# Tuning a minibinder against fluoroacetyl-CoA thioesterase

A phenylalanine on a helix near the target's C-terminus stands out at this site, with the starting binder's side chains clustered around its ring. The target is fluoroacetyl-CoA thioesterase from Eubacteriales, and the binder is a 64-residue minibinder.

Target sequence: MDFGIKEGIKNTMEFTVTHADTADAAGNKGINVLASPVMICWIEQTCLKAVLPLLPEGYDTVGTSFNFLHLAATPVGQKVRVEAELTEVVKGKMLTFEVKVYDEKGKICKGTHGRAVVNREQFFGNL

Starting binder: DQRVALPFRFKGKILVFAFGTKDKKGNIDFGFSVLNGKPTPEDKEEIRKVAKKLIENLFKVIND

Folding the sequences together gives this model.
């Protein structure tokens, strides 16, 4: 199925770090900065929302790869901007995004993120 | 070798990172890491089953 997904699609999302987003909240007491797993989820949301409006009902994307460095600590209360650009589409369904993440002081993450277009029932129905 | 990974939430709270490797002979090795939360041993067994199915399904998608 051709979904009309083309290289060059971009999306940007902004998040504010709350205590729930911190390593402290995740059990690493006293470390009151954005946890890497939370940033990964924000990257996923930004990439997903870049393409989801193009998908027919019943279709979604799932992550396939994560290749980035978390370069800086971001305290509670700061804004974080996630910028994603779709740079490669293979077989109309295998997507590669370039990702850059910034806090108020500068770049905190750079890398790539892979996603695959899936039929939701087919992919998740055997769980 | 092919390598894949994806996160999922178990019971809405436990963040899990599933990963897998498929070698050139078709053998799949898979695992998971709990990124947030403290699963019970019973939860870990269920997480393993879900992770295995997700990784197998992901390899089908990328190789189809």
């Amino acid at each position: 199925m051709d979904f009309g997904i083309k290289e060059g699609i971009k999306n940007t999302m902004e998040f504010t770090v709350t205590h729930a987003d911190t390593a402290d909240a995740a059990g690493n007491k006293g470390i009151n900065v954005l946890a890497s797993p939370v940033m990964i989820c924000w990257i996923e949301q930004t990439c997903l929302k870049a393409v989801l409006p193009l998908l027919p009902e019943g279709y979604d994307t799932v992550g396939t790869s994560f290749n980035f460095l978390h370069l800086a600590a971001t305290p509670v209360g700061q804004k974080v901007r996630v910028e994603a650009e779709l740079t490669e589409v293979v077989k109309g369904k295998m997507l590669t995004f370039e990702v850059k993440v910034y806090d108020e002081k500068g770049k905190i993450c750079k890398g790539t993120h892979g996603r695959a277009v899936v039929n939701r029932e087919q992919f998740f129905g055997n769980l | 070798d092919q390598r894949v990974a994806l996160p999922f939430r178990f019971k809405g709270k436990i963040l899990v990172f599933a990963f897998g490797t498929k070698d050139k002979k078709g053998n799949i090795d898979f695992g998971f890491s709990v990124l947030n939360g403290k699963p019970t041993p019973e939860d870990k067994e269920e997480i393993r089953k879900v992770a295995k199915k997700l990784i197998e399904n992901l390899f089908k998608v990328i190789n189809d």

All structures and outcomes here come from computational predictions of the interface, not from measurements.

That phenylalanine is target F123, and the binder's helix lies against it. The binder's first strand pairs with the target's backbone at T64, while its other strands reach target A26, P37, C41 and F66. Each round mutates the working design, meaning the best binder so far.

## Round 1: R3S

Binder R3, on the first strand, has no consistent target contact. Given R3S, the model expects essentially unaltered binding. Serine finds no partner either, and R3 stays.

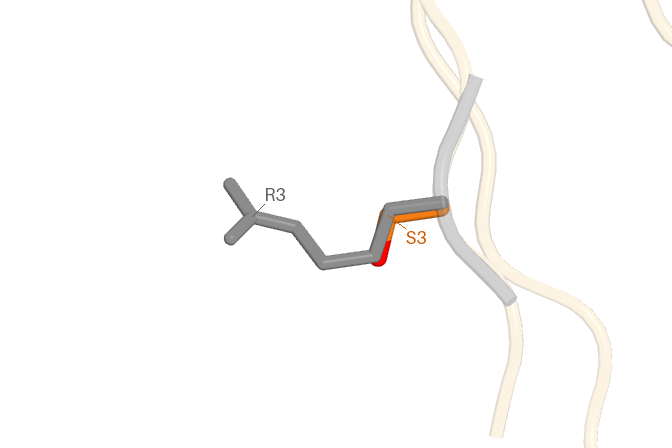
R3S, with the old side chain gray and the new one orange; target residues, blue in close-ups, are too distant to appear here. Each close-up shows one of several predicted models, with close polar atoms joined by dashes; the text goes by what most predictions agree on, which may be fewer bonds.

## Round 2: P7L

Binder P7, also on the first strand, rests against target E44 and F66. P7L is predicted to make a better binder and is kept. Leucine meets target I40, C41 and E44, while binder A5 picks up target F66. The longer side chain probably covers the target's helix better, and leucine generally suits a strand better than proline.

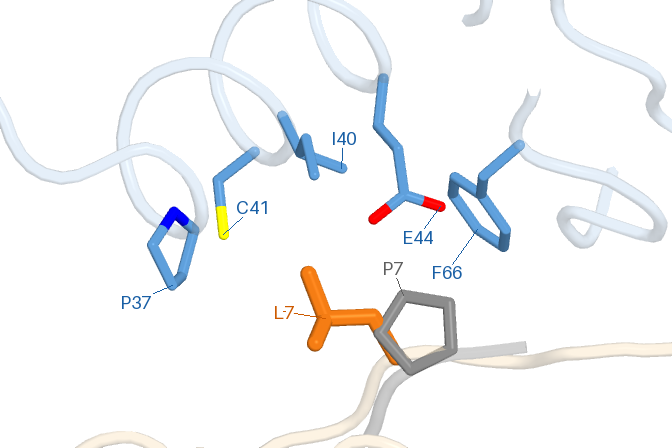
P7L beside target P37, I40, C41, E44 and F66.

## Round 3: L6W/L58H

Binder L6 on the first strand and L58 on the helix both touch target F123. The double mutant is modelled as a far weaker hit and is dropped. It cannot be placed reliably. Crowding by tryptophan or burial of a polar histidine could be responsible.

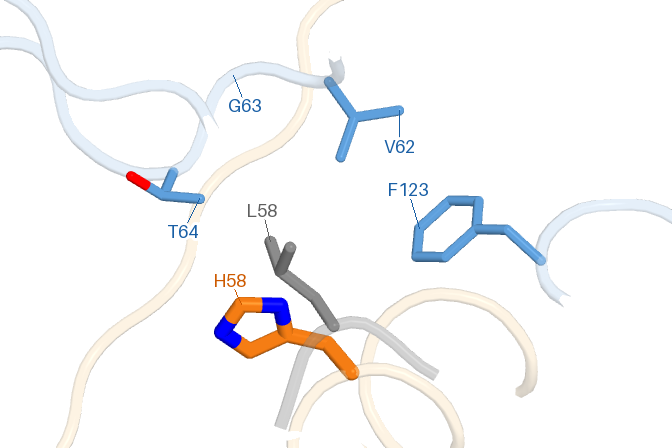
L58H overlaid on the earlier design's pose, with target V62, G63, T64 and F123.

## Round 4: A5P/L15Y

Binder A5 pairs its backbone with target T64 and touches F66; binder L15, on the second strand, touches target C41. This variant is predicted to bind less strongly, so neither mutation stays. Its placement is uncertain. Proline lacks a backbone NH and may disrupt strand pairing, though tyrosine could also contribute.

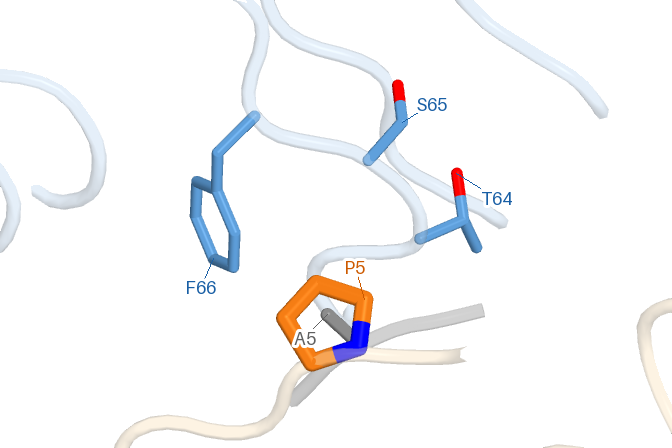
A5P beside target T64, S65 and F66.

## Round 5: N57D

Binder N57, on the helix, lies against target F123 and hydrogen bonds to that residue's backbone and to target N126. N57D is a large predicted loss and is rejected. No dependable pose emerges, but aspartate cannot donate hydrogen bonds as asparagine does, and its charge probably sits badly beside a backbone carbonyl.

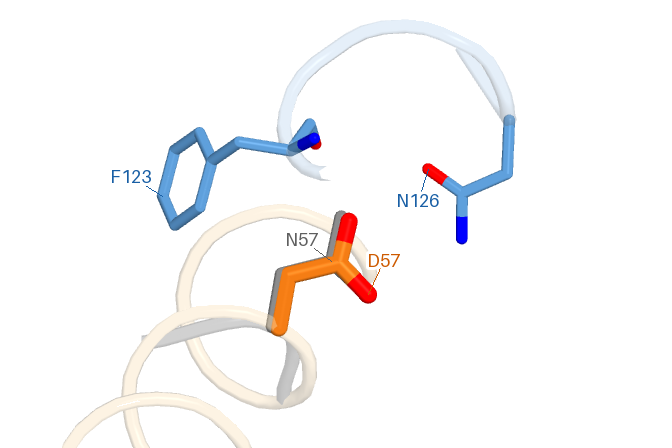
N57D overlaid on the earlier design's pose, with target F123 and N126.

## Round 6: Q2R/S33V

Binder Q2 and S33, on the first and third strands, make no lasting target contact. With both mutated, the model expects diminished binding, and the pair is discarded. The binder's position becomes uncertain, and the contacts offer no explanation.

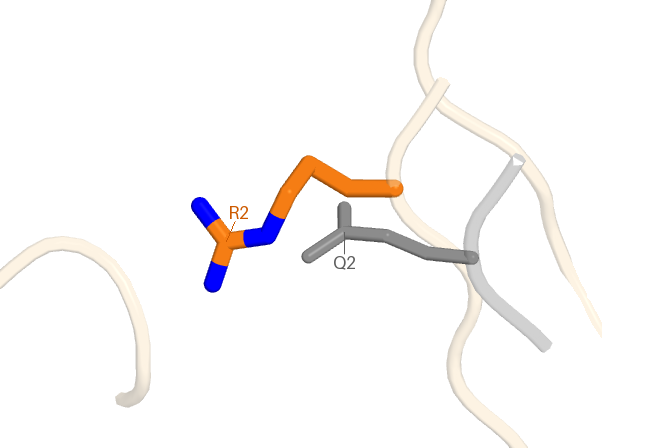
Q2R, with no target residue close enough to draw.

## Round 7: L35I/L58M

Binder L35, on the third strand, touches target P37, while binder L58 touches target T64 and F123. The pair is predicted to leave a poorer binder, so both leucines stay. There is no trustworthy pose to inspect. Both swaps preserve hydrophobicity, suggesting that shape matters at one or both positions.

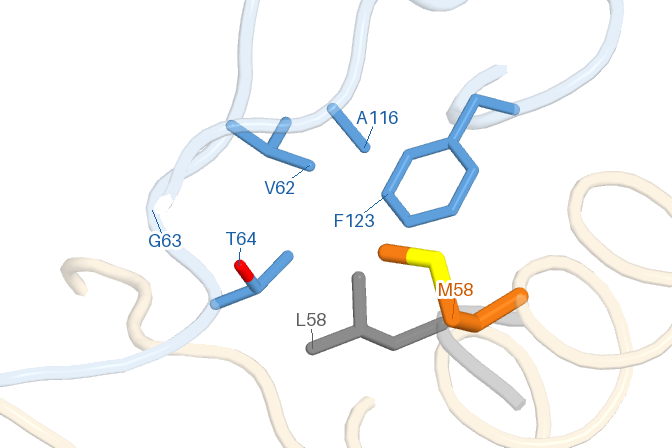
L58M beside target V62, G63, T64, A116 and F123.

## Round 8: L6T

Binder L6 leans on target F123. The threonine variant is computed to be a far stronger hit and becomes the working design. T6 hydrogen bonds to the backbone of target G63. Binder D64 also gains a backbone hydrogen bond to target K91, while binder L58 loses target T64. Threonine favors strands, and its hydroxyl plausibly reinforces the pairing between the chains.

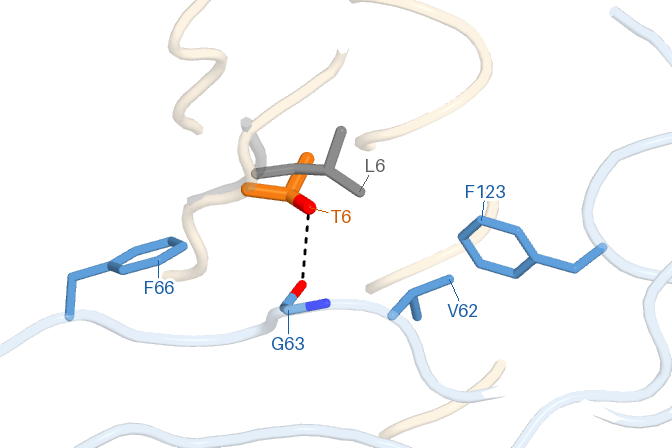
L6T beside target V62, G63, F66 and F123.

## Round 9: I62Y

Binder I62, near the helix's end, contacts target M94. The variant is predicted to bind far less strongly, so I62 stays. Tyrosine touches target T64 as well as M94, but binder V61 loses target V118 and binder D64 loses its bond to target K91. The bulky ring may push the helix end out of place.

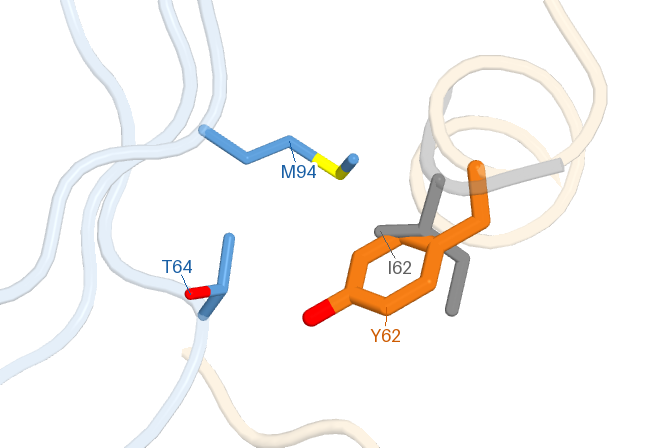
I62Y beside target T64 and M94.

## Round 10: K53S

Binder K53, on the helix, currently rests against target L127. K53S is roughly binding-neutral in the model and is not adopted. Serine only grazes target N126 and L127, suggesting that lysine's packing adds little in this design.

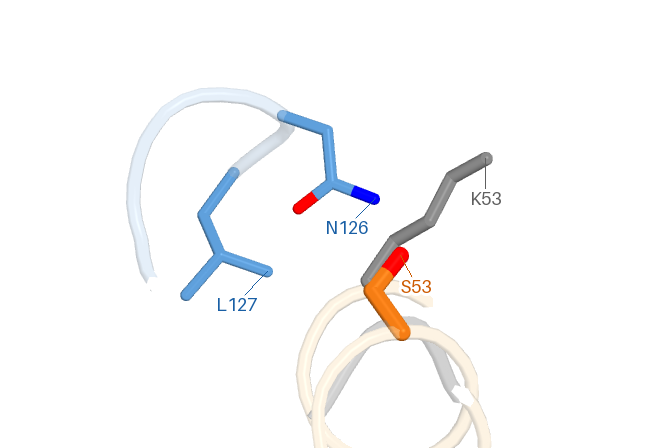
K53S beside target N126 and L127.

## Round 11: N36V/K53V

Binder N36, on the third strand, brushes target A25 and A26, and binder K53 touches target L127. Given both valines, the model expects improved binding, and both carry forward. V36 lightly contacts target A26 and P37, while V53 sits against target N126 and L127. Added nonpolar surface may help, but neither mutation can be credited alone.

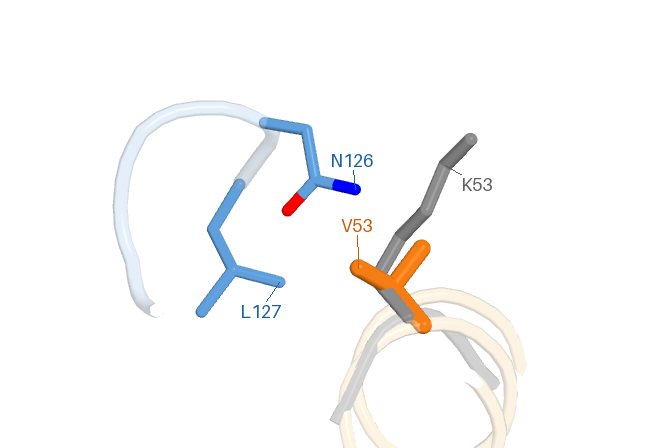
K53V beside target N126 and L127.

## Round 12: T6M/V53K

Binder T6 bonds to the backbone of target G63, and binder V53 contacts target N126 and L127. The prediction is a poorer binder, so the working design stands. M6 touches target V62, F123 and F124, K53 adds a hydrogen bond to target N126's backbone, and binder L7 gains target I40. Losing threonine's hydrogen bond plausibly outweighs these additions, although the mutations are not separated here.

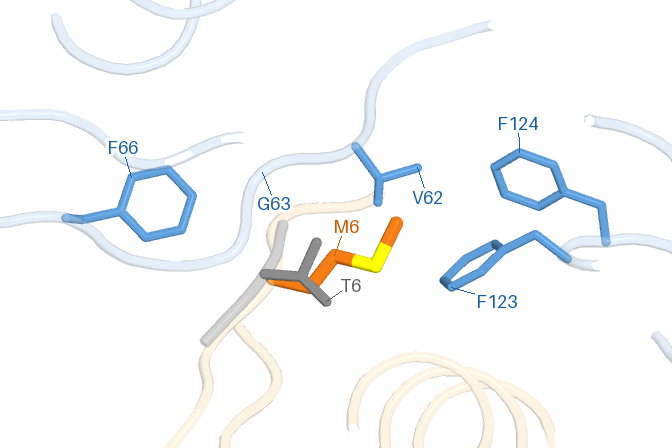
T6M beside target V62, G63, F66, F123 and F124.

## Round 13: N27E

Binder N27, on the third strand, has no regular partner on the target. N27E is modelled as a comparable hit and is left out. Glutamate likewise stays clear of the interface.

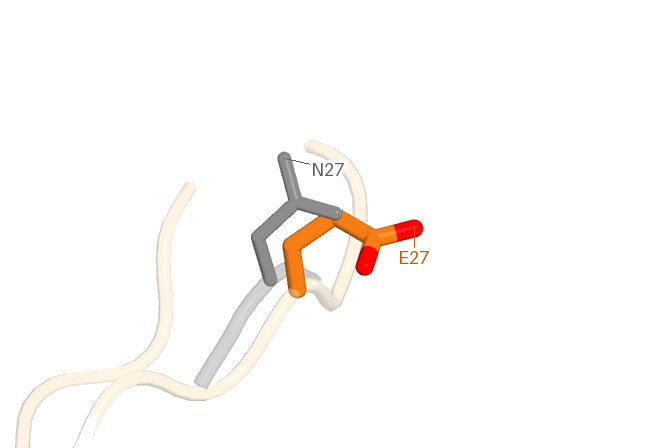
N27E, with no target residue near enough to show.

## Round 14: V53S/L58Y

Binder V53 lies against target N126 and L127, and binder L58 against target F123. The variant is expected to bind far less strongly and is dropped. Its pose is unresolved. Serine was tolerated at 53 earlier, so crowding by tyrosine is the likelier cause, though that comparison involved a different working design.

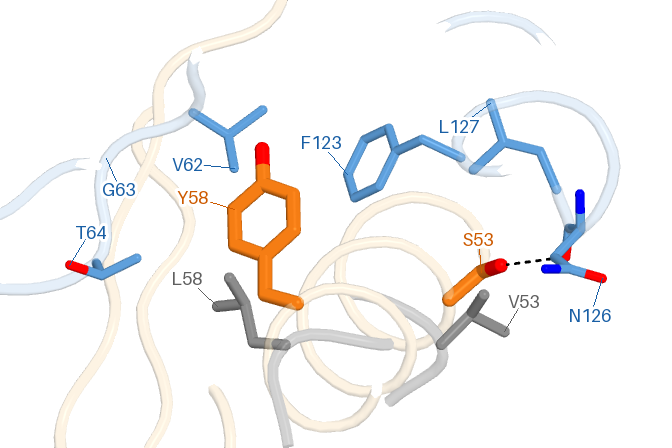
V53S/L58Y beside target V62, G63, T64, F123, N126 and L127.

## Round 15: V50I

Binder V50, on the helix, just reaches target L127. V50I is predicted to be about neutral, and valine stays. Isoleucine's contact is just as marginal, which may explain the result, although binder L54 loses target L127.

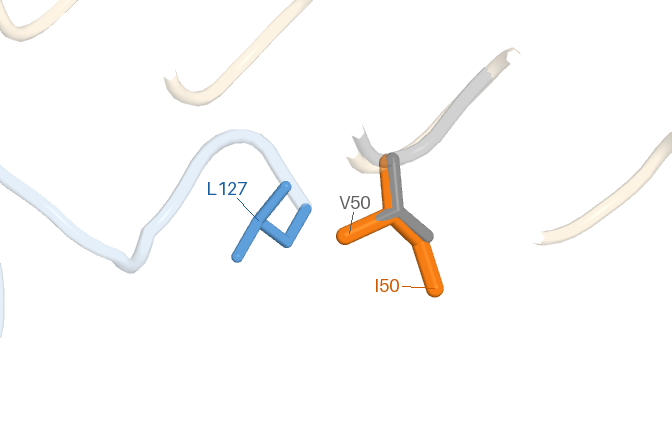
V50I beside target L127.

## Round 16: S33R/V53K

Binder S33 has no persistent target contact, while binder V53 touches target N126 and L127. The model expects improved binding from this pair, and both are kept. K53 hydrogen bonds to target N126's backbone and rests on L127; R33 finds no stable partner. The new bond may help, but an indirect contribution from arginine cannot be excluded.

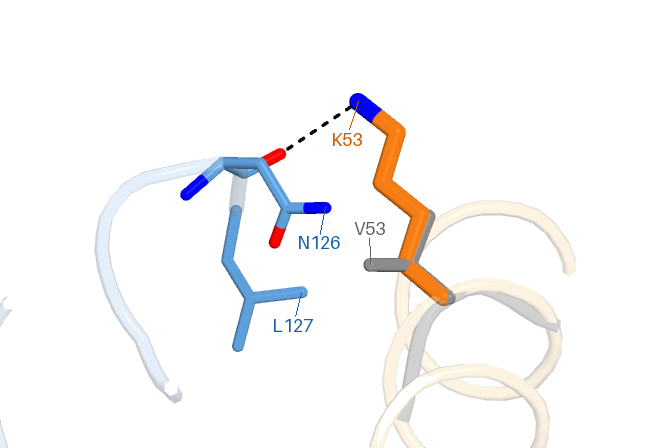
V53K beside target N126 and L127.

## Round 17: R9K/L58I

Binder R9, on the first strand, skims target C41, and binder L58 contacts target F123. The pair is predicted to leave binding about unchanged and is not adopted. K9 has no consistent contact, while I58 touches target T64 and F123. Binder L7 gains target I40 and binder L54 loses target F124, so small changes may cancel.

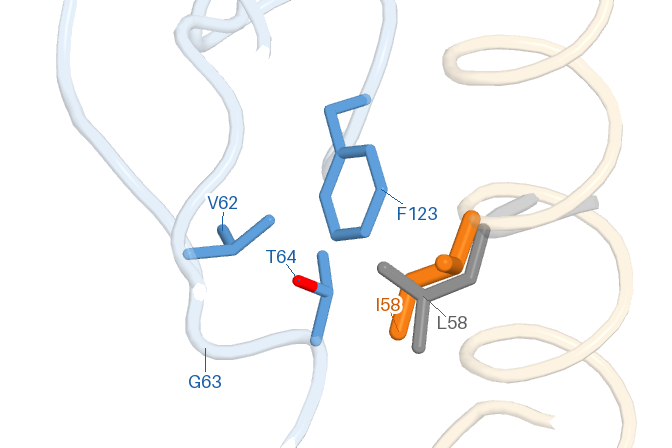
L58I beside target V62, G63, T64 and F123.

## Round 18: K53A

Binder K53 bonds to target N126's backbone and lies against L127. The alanine variant is a weaker predicted hit, so lysine stays. Alanine scarcely reaches either residue. Unlike in round 10, shortening this side chain now removes a hydrogen bond, which may explain the different outcomes.

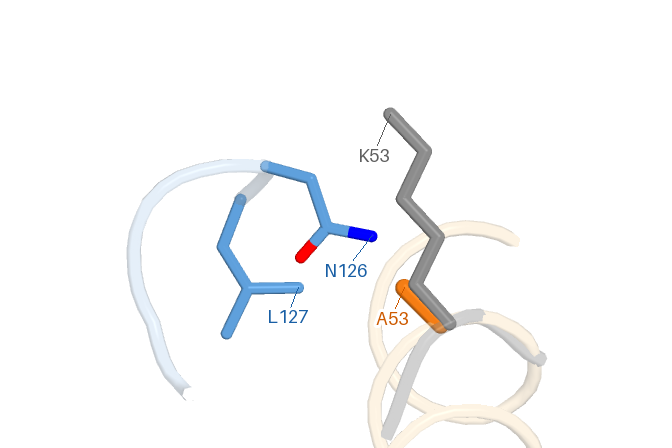
K53A beside target N126 and L127.

## What this target wants from a binder

The best design comes from round 16 and carries L6T/P7L/S33R/N36V. It is predicted to bind far better than the start, with a confidently modelled interface.

Final binder: DQRVATLFRFKGKILVFAFGTKDKKGNIDFGFRVLVGKPTPEDKEEIRKVAKKLIENLFKVIND

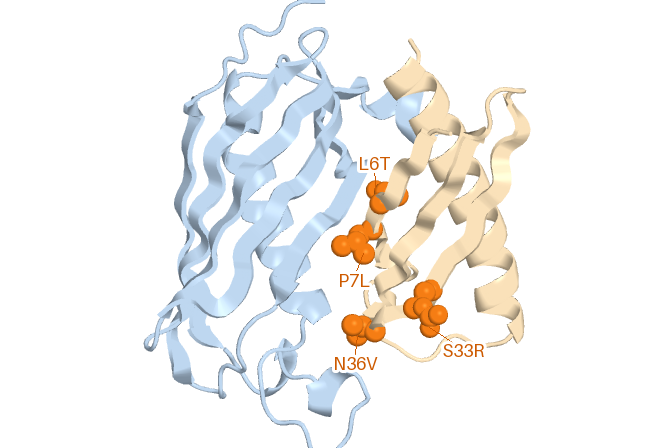
The final complex, with the target pale blue, the binder pale orange and side chains that differ from the start as orange spheres.

The predictions favor a first strand paired closely with the target's backbone. Binder A5 bonds to target T64 and S65, and T6, the only large single-mutation gain, bonds to target G63. Nonpolar binder residues L7, L15, F17, L35 and V36 cover the neighboring target surface of A26, P37, C41, E44 and F66.

On the helix, they favor aliphatic binder residues L54, L58 and V61 around target F123, with I62 against target M94. Hydrogen bond donors suit binder positions 57 and, more conditionally, 53, where asparagine and lysine reach the backbones of target F123 and N126. Binder D64 finishes with a salt bridge to target K93, though it is never tested directly.

The clearest things to avoid are aspartate at binder position 57 and tyrosine at 62. Large hydrophobic residues at 6, rings at 58 and proline at 5 also look unfavorable, although much of that evidence comes from paired mutations.